# Mutating a minibinder against ABC-three component system middle component 6

The starting design was a three-helix minibinder of 76 residues, modelled against ABC-three component system middle component 6 from Bacillales, or possibly one domain of that protein.

Target: MILPQKHITLSESLFGFGGYILELLSEPKSIDMLWEEFSYSMEKGEYPFGHSFDNLVLVIDYLYIIDAIKIDRGRIFIK

Starting design: SIEILREFFQNELDKLKELVNLDEETYKKIKKFYELLVDALEDFFEKHENVSDEEFEKAFKEFMKEFIRRFKEANQ

A model of the two together, with the target as the first chain:
Amino acid sequence: MILPQKHITLSESLFGFGGYILELLSEPKSIDMLWEEFSYSMEKGEYPFGHSFDNLVLVIDYLYIIDAIKIDRGRIFIK
Amino acid sequence: SIEILREFFQNELDKLKELVNLDEETYKKIKKFYELLVDALEDFFEKHENVSDEEFEKAFKEFMKEFIRRFKEANQ
């Protein structure tokens, strides 16, 4: 089966966003801090793909369920 | 093809090993997550071959939310 390029690109963009978020978590941060830093990076053209806040929430849920992060008192930590 | 997606997730697993200090148990959980996801995505892409980009994006988000929820139930 030949997959549509846009559909593959969308999947790659979402999981790549997870990797970007992990890089921001070199220090523990709240979800609001992550959102503000991402928004700034996008405004400066340093991150090439737009994501909604809902996508950020989805990525945090994903990273949490696979045990890549932990959450304590509203702050998100790399495990 | 689906093999492109499998290669993508293998590369993501390799990146995670560099960004997160993974113990063996966590590594196996992430690998299982990606393996199950690739199989589910194959079915998802087949069912959505002929939908608009807007319909696809909406369906994909709902699919991911459901997949994460089911994975959580099966592994917690």

All three binder helices lay against a largely helical face of the target. Binder Phe8, Phe9, Leu37 and Met64 gathered around target Phe15, while binder Phe33, Tyr34 and Ile68 met target Tyr62. Toward the edges, binder Lys29 and Asp53 formed salt bridges with target Asp67 and Lys6, respectively.

The structures and outcomes described here all came from computation, with no experimental measurement. Each variant was built on the best binder so far, the working design, and compared with it.

## Phe8Tyr + Glu42Asp

Phe8, in binder helix 1, rested against target Glu12 and Phe15, while Glu42, in helix 2, grazed target Met1. The variant scored far below the starting design and gave no reliable bound structure. Burying an unpaired hydroxyl at position 8 may have been costly, but neither mutation was tested alone.

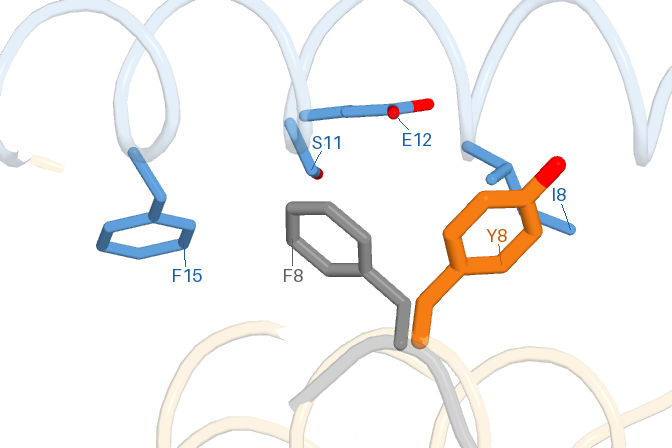
Phe8Tyr near target Ile8, Ser11, Glu12 and Phe15, with the old side chain gray, the new one orange and target residues blue. The close-ups each come from a single predicted structure, whose polar contacts are dashed; only those that persist from model to model count as bonds in the text.

## Lys65Arg

Lys65, in binder helix 3, only brushed target Leu58. With arginine there, predicted affinity was about the same, and the mutation was left behind. Arginine formed a salt bridge with target Asp54, but such pairs often add little when water competes for both charges.

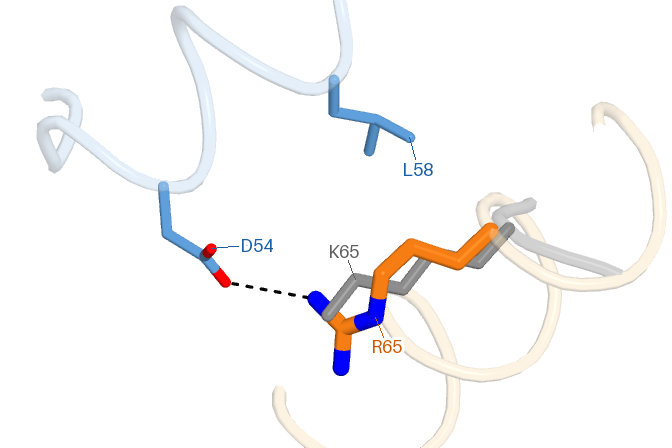
Lys65Arg with target Asp54 and Leu58.

## Met64Leu

Met64, in binder helix 3, packed against target Phe15 and Leu58. Leucine increased predicted affinity, and this variant became the working design. Both contacts survived; elsewhere, binder Leu5 gained contacts with target Ile8 and Ser11, while binder Phe60 lost target Leu14. Leucine is less flexible than methionine and may have filled this hydrophobic site with less loss of freedom.

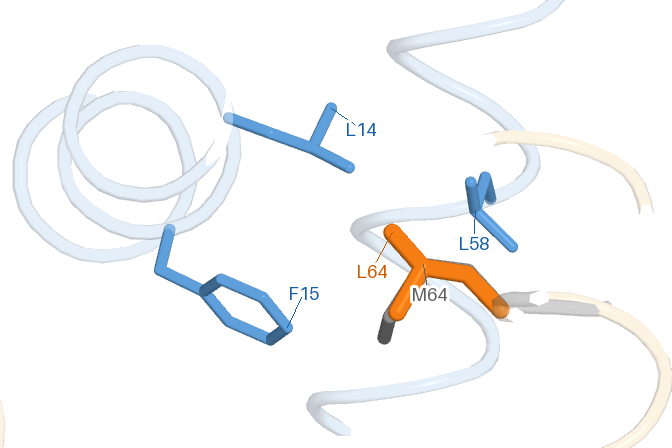
Met64Leu with target Leu14, Phe15 and Leu58.

## Tyr34Leu + Glu49Gly

Tyr34, in binder helix 2, both packed against and hydrogen-bonded to target Tyr62. Binder Glu49, in a loop, touched target Met1. The modelled interaction got much weaker, and the binder could not be placed with confidence. Leucine lacks tyrosine's ring and hydroxyl, and glycine can loosen a loop, so either could have contributed.

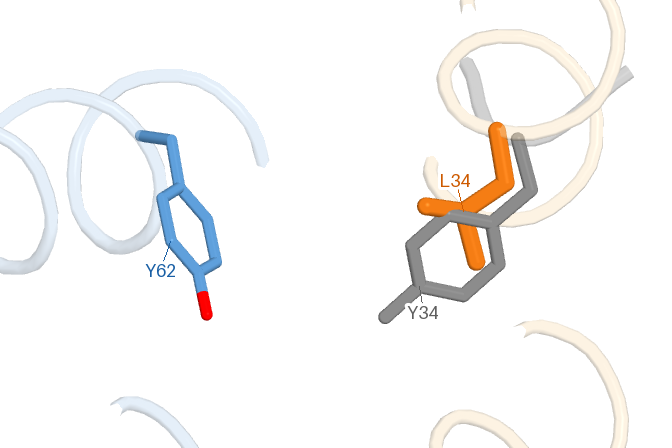
Tyr34Leu beside target Tyr62.

## Ile68Leu

Binder Ile68, in helix 3, lay against target Leu58, Tyr62 and Ile65. Its isomer leucine made a better predicted binder and was carried forward. It kept target Tyr62 and Ile65 but lost Leu58, so added contact did not explain the gain. Leucine's shape, or its greater preference for helices, may have helped.

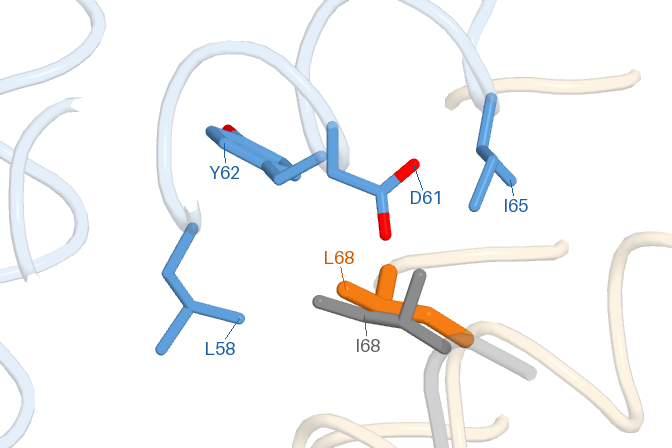
Ile68Leu with target Leu58, Asp61, Tyr62 and Ile65.

## Ile4Arg

Near the start of helix 1, binder Ile4 touched target Ile8. The arginine variant scored level with the working design and was not kept. Arginine retained that contact and added a salt bridge to target Glu12, while binder Glu57 lost target Leu10. Again, a new charge pair brought no net predicted benefit.

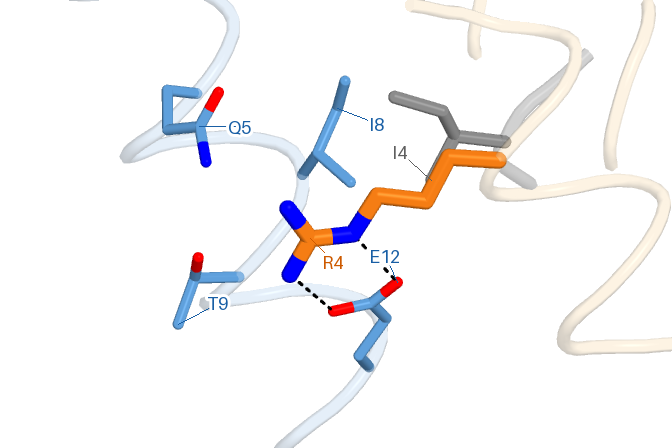
Ile4Arg with target Gln5, Ile8, Thr9 and Glu12.

## Glu12Gln

The binder's Glu12, in helix 1, skimmed target Phe15, Gly16 and Gly19. Removing its charge left predicted affinity essentially unchanged, so glutamate stayed. Glutamine made the same faint contacts, suggesting that charge mattered little here.

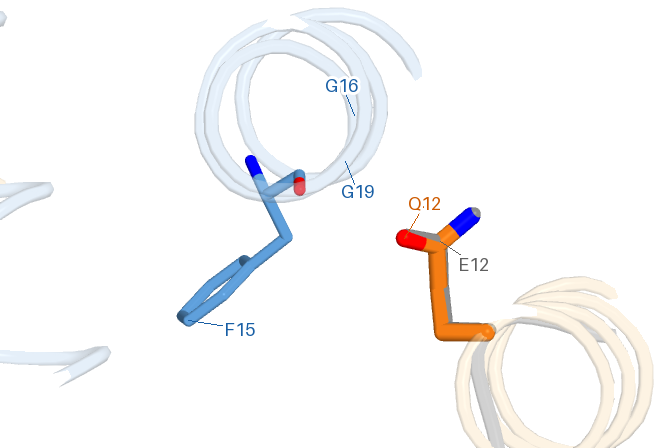
Glu12Gln with target Phe15, Gly16 and Gly19.

## Tyr34Phe + Asp53Glu

Binder Tyr34 supplied the hydrogen bond to target Tyr62, and binder Asp53, in helix 3, packed against target Lys6 and paired with its charge. Predicted affinity decreased, and the variant was dropped. Phe34 kept the packing without the hydrogen bond, Glu53 kept only the salt bridge, and binder Leu16 gained packing against target Leu22. The missing hydroxyl was a plausible cause, though it was not isolated.

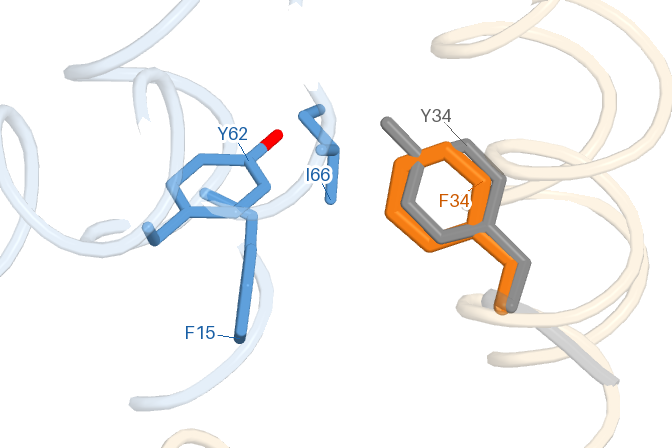
Tyr34Phe with target Phe15, Tyr62 and Ile66.

## Phe33Tyr

Phe33, in binder helix 2, sat against target Tyr62 and Ile66. Adding one hydroxyl produced a far poorer predicted binder, with no dependable bound arrangement. This hydrophobic site probably lacked either room or a hydrogen-bonding partner for the extra oxygen.

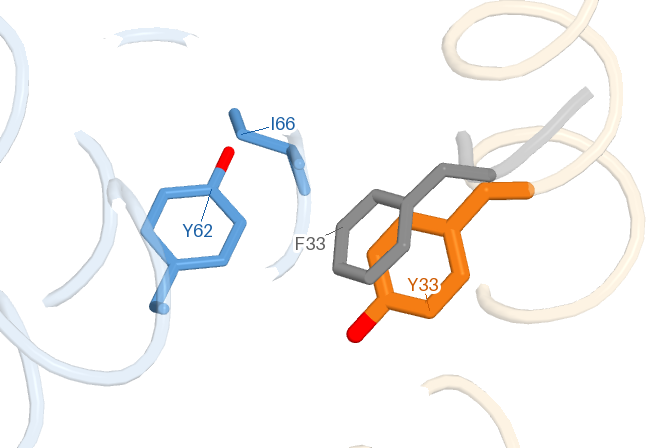
Phe33Tyr with target Tyr62 and Ile66.

## Ile2Leu

At the tip of helix 1, binder Ile2 contacted target Leu3. The modelled interaction was about as strong with leucine, which was not adopted. Leucine only grazed target Leu3, so this peripheral contact seemed to contribute little.

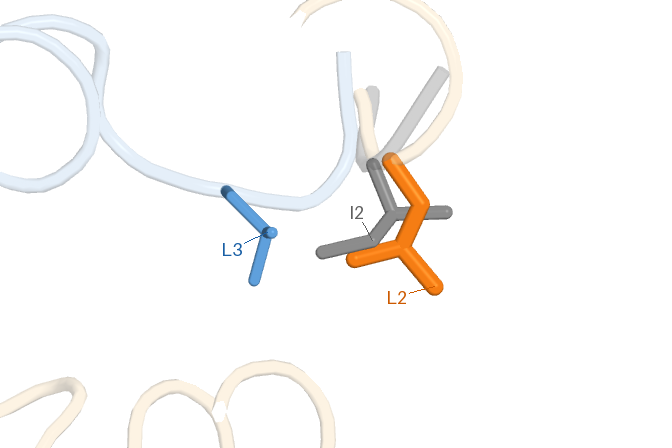
Ile2Leu beside target Leu3.

## Tyr34Leu + Lys61Leu

Here the binder's Tyr34, partner of target Tyr62, was changed together with its Lys61, which hydrogen-bonded from helix 3 to target Asn55. The pair was expected to reduce affinity sharply, and no trustworthy complex emerged. Leucine side chains can make neither hydrogen bond. Both variants containing Tyr34Leu had lost heavily, which pointed toward position 34 without clearing the accompanying mutations.

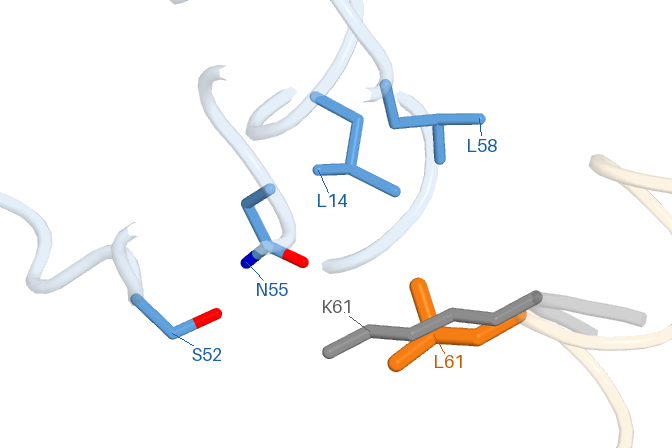
Lys61Leu with target Leu14, Ser52, Asn55 and Leu58.

## Leu19Val + Phe56Met

Binder Leu19, in helix 1, contacted target Leu22 and Glu23; binder Phe56, in helix 3, contacted target His7 and Leu10. The variant scored about even with the working design and was set aside. Val19 met target Ile78 instead, and Met56 kept only target His7. Binder Val20, Asp53 and Glu57 also lost some packing, so both ends of the interface appeared forgiving.

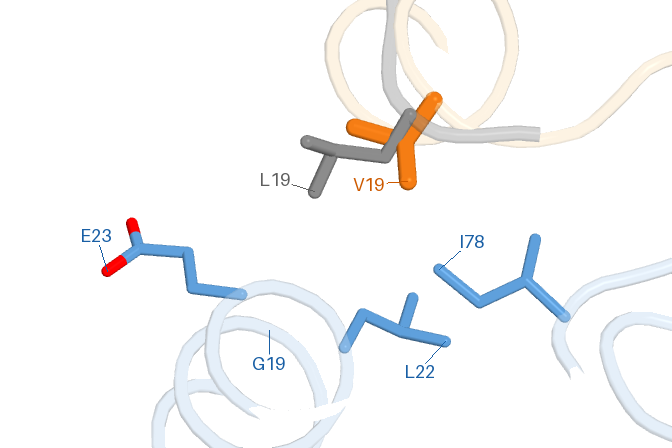
Leu19Val with target Gly19, Leu22, Glu23 and Ile78.

## Leu16Ile + Ala59Leu

Leu16, in binder helix 1, lightly touched target Leu22, Ile66 and Ala68, whereas Ala59, in helix 3, had no persistent target contact. Together these mutations strengthened the modelled interaction, and both entered the working design. Ile16 brushed target Leu22, Tyr62 and Ile66, and Leu59 remained outside the interface. Binder Lys15, however, gained packing and a salt bridge with target Glu23. Altered packing within the binder may have repositioned helix 1, but neither mutation could be credited separately.

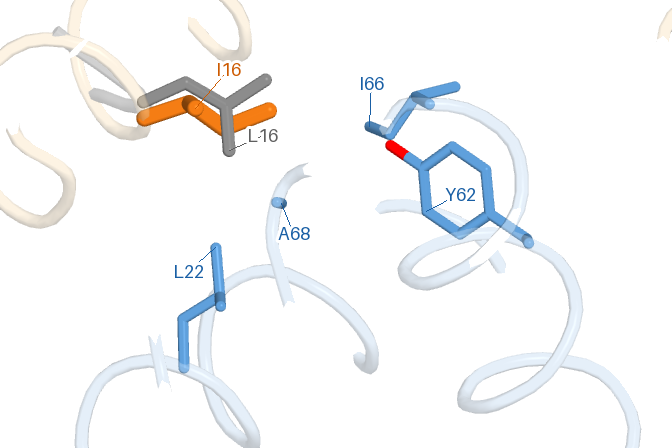
Leu16Ile with target Leu22, Tyr62, Ile66 and Ala68.

## Leu41Ala + Glu57Lys

Binder Leu41, in helix 2, made slight contact with target Ser11, and binder Glu57, in helix 3, leaned on target Leu10. Predicted affinity decreased steeply, leaving no credible bound model. Those modest contacts did not explain the loss. Alanine might have left a cavity in the binder, or the charge reversal might have been unfavorable.

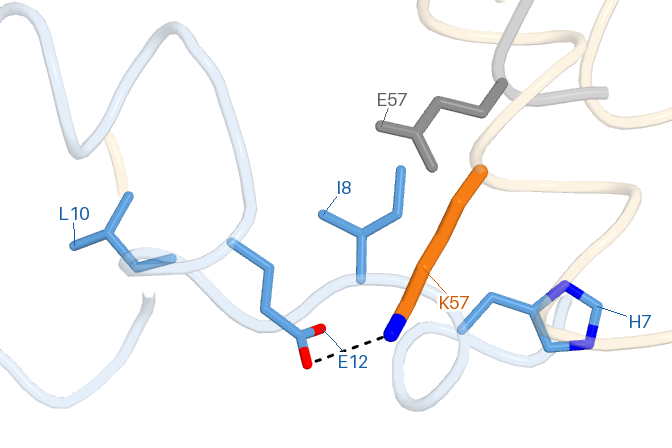
Glu57Lys with target His7, Ile8, Leu10 and Glu12.

## Asp53Trp

Binder Asp53 packed against target Lys6 and formed a salt bridge with it. Tryptophan was expected neither to enhance nor to reduce affinity appreciably, and aspartate stayed. The large ring contacted target Lys6, His7 and Leu10, while binder Glu57 lost target Leu10. Broader packing may have offset the missing salt bridge.

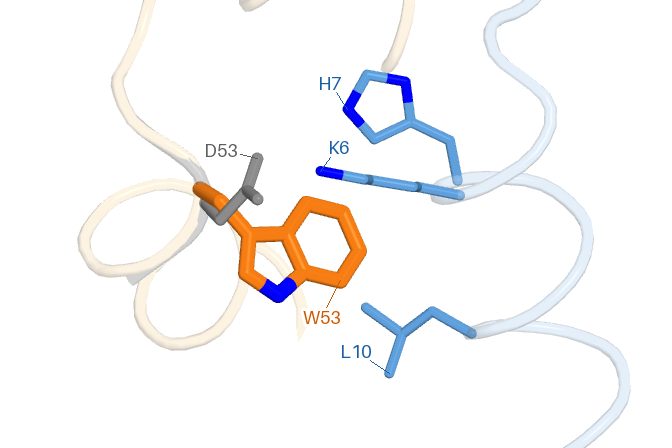
Asp53Trp with target Lys6, His7 and Leu10.

## Leu68Phe

The leucine introduced at binder position 68 touched target Tyr62 and Ile65. Phenylalanine gave a comparable predicted binder, so leucine was retained. The ring kept both contacts and also reached target Phe15 and Leu58, without net benefit. Unlike the original isoleucine, neither residue branches at the beta carbon, which may have suited the helix.

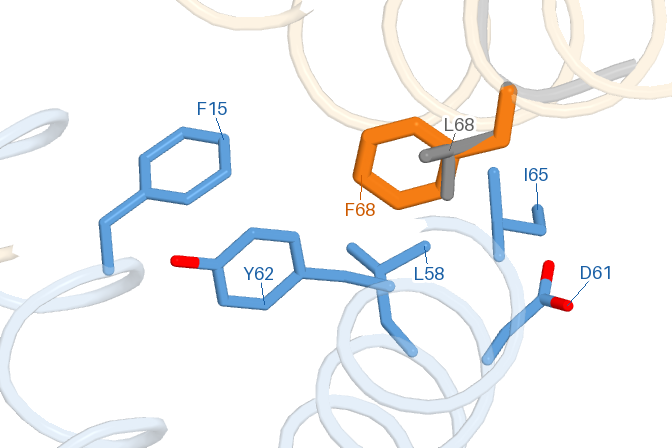
Leu68Phe with target Phe15, Leu58, Asp61, Tyr62 and Ile65.

## The final design and what the target wants

The best design carried Leu16Ile + Ala59Leu + Met64Leu + Ile68Leu. It scored far above the starting design, and its interface was predicted with confidence.

Final design: SIEILREFFQNELDKIKELVNLDEETYKKIKKFYELLVDALEDFFEKHENVSDEEFEKLFKEFLKEFLRRFKEANQ

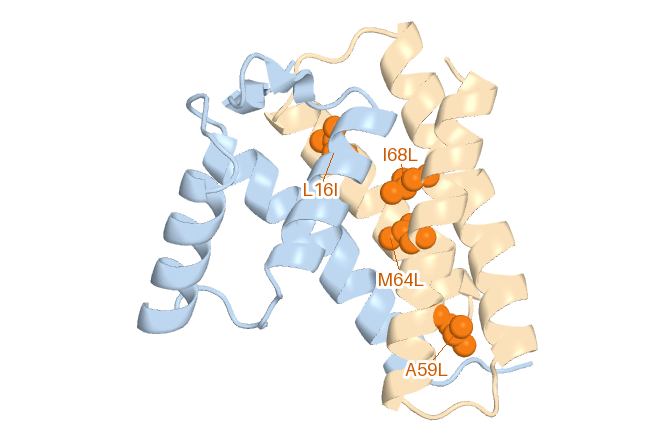
The whole final complex, with the target pale blue, the binder pale orange and side chains that differ from the start as orange spheres.

The predictions favor close hydrophobic packing over target Phe15, Leu58, Tyr62, Ile65 and Ile66. On the binder, that means phenylalanine at 33, leucine at 64, and leucine or phenylalanine at 68. Tyrosine at 34, with its hydrogen bond to target Tyr62, also appears preferred. Ile16 and Leu59 are supported as a pair, and may act through the binder's own packing.

The predictions argue against a hydroxyl at binder position 33 and, less directly, against leucine at 34. Replacing binder Phe8, Leu41, Glu57 or Lys61 also looks risky, although each was changed only alongside another residue. Binder positions 2, 4, 12, 19, 53, 56 and 65 appear more permissive, but an extra salt bridge at 4 or 65 brought no predicted gain. Overall, the models favor a well-fitted hydrophobic center more than added contacts around the rim.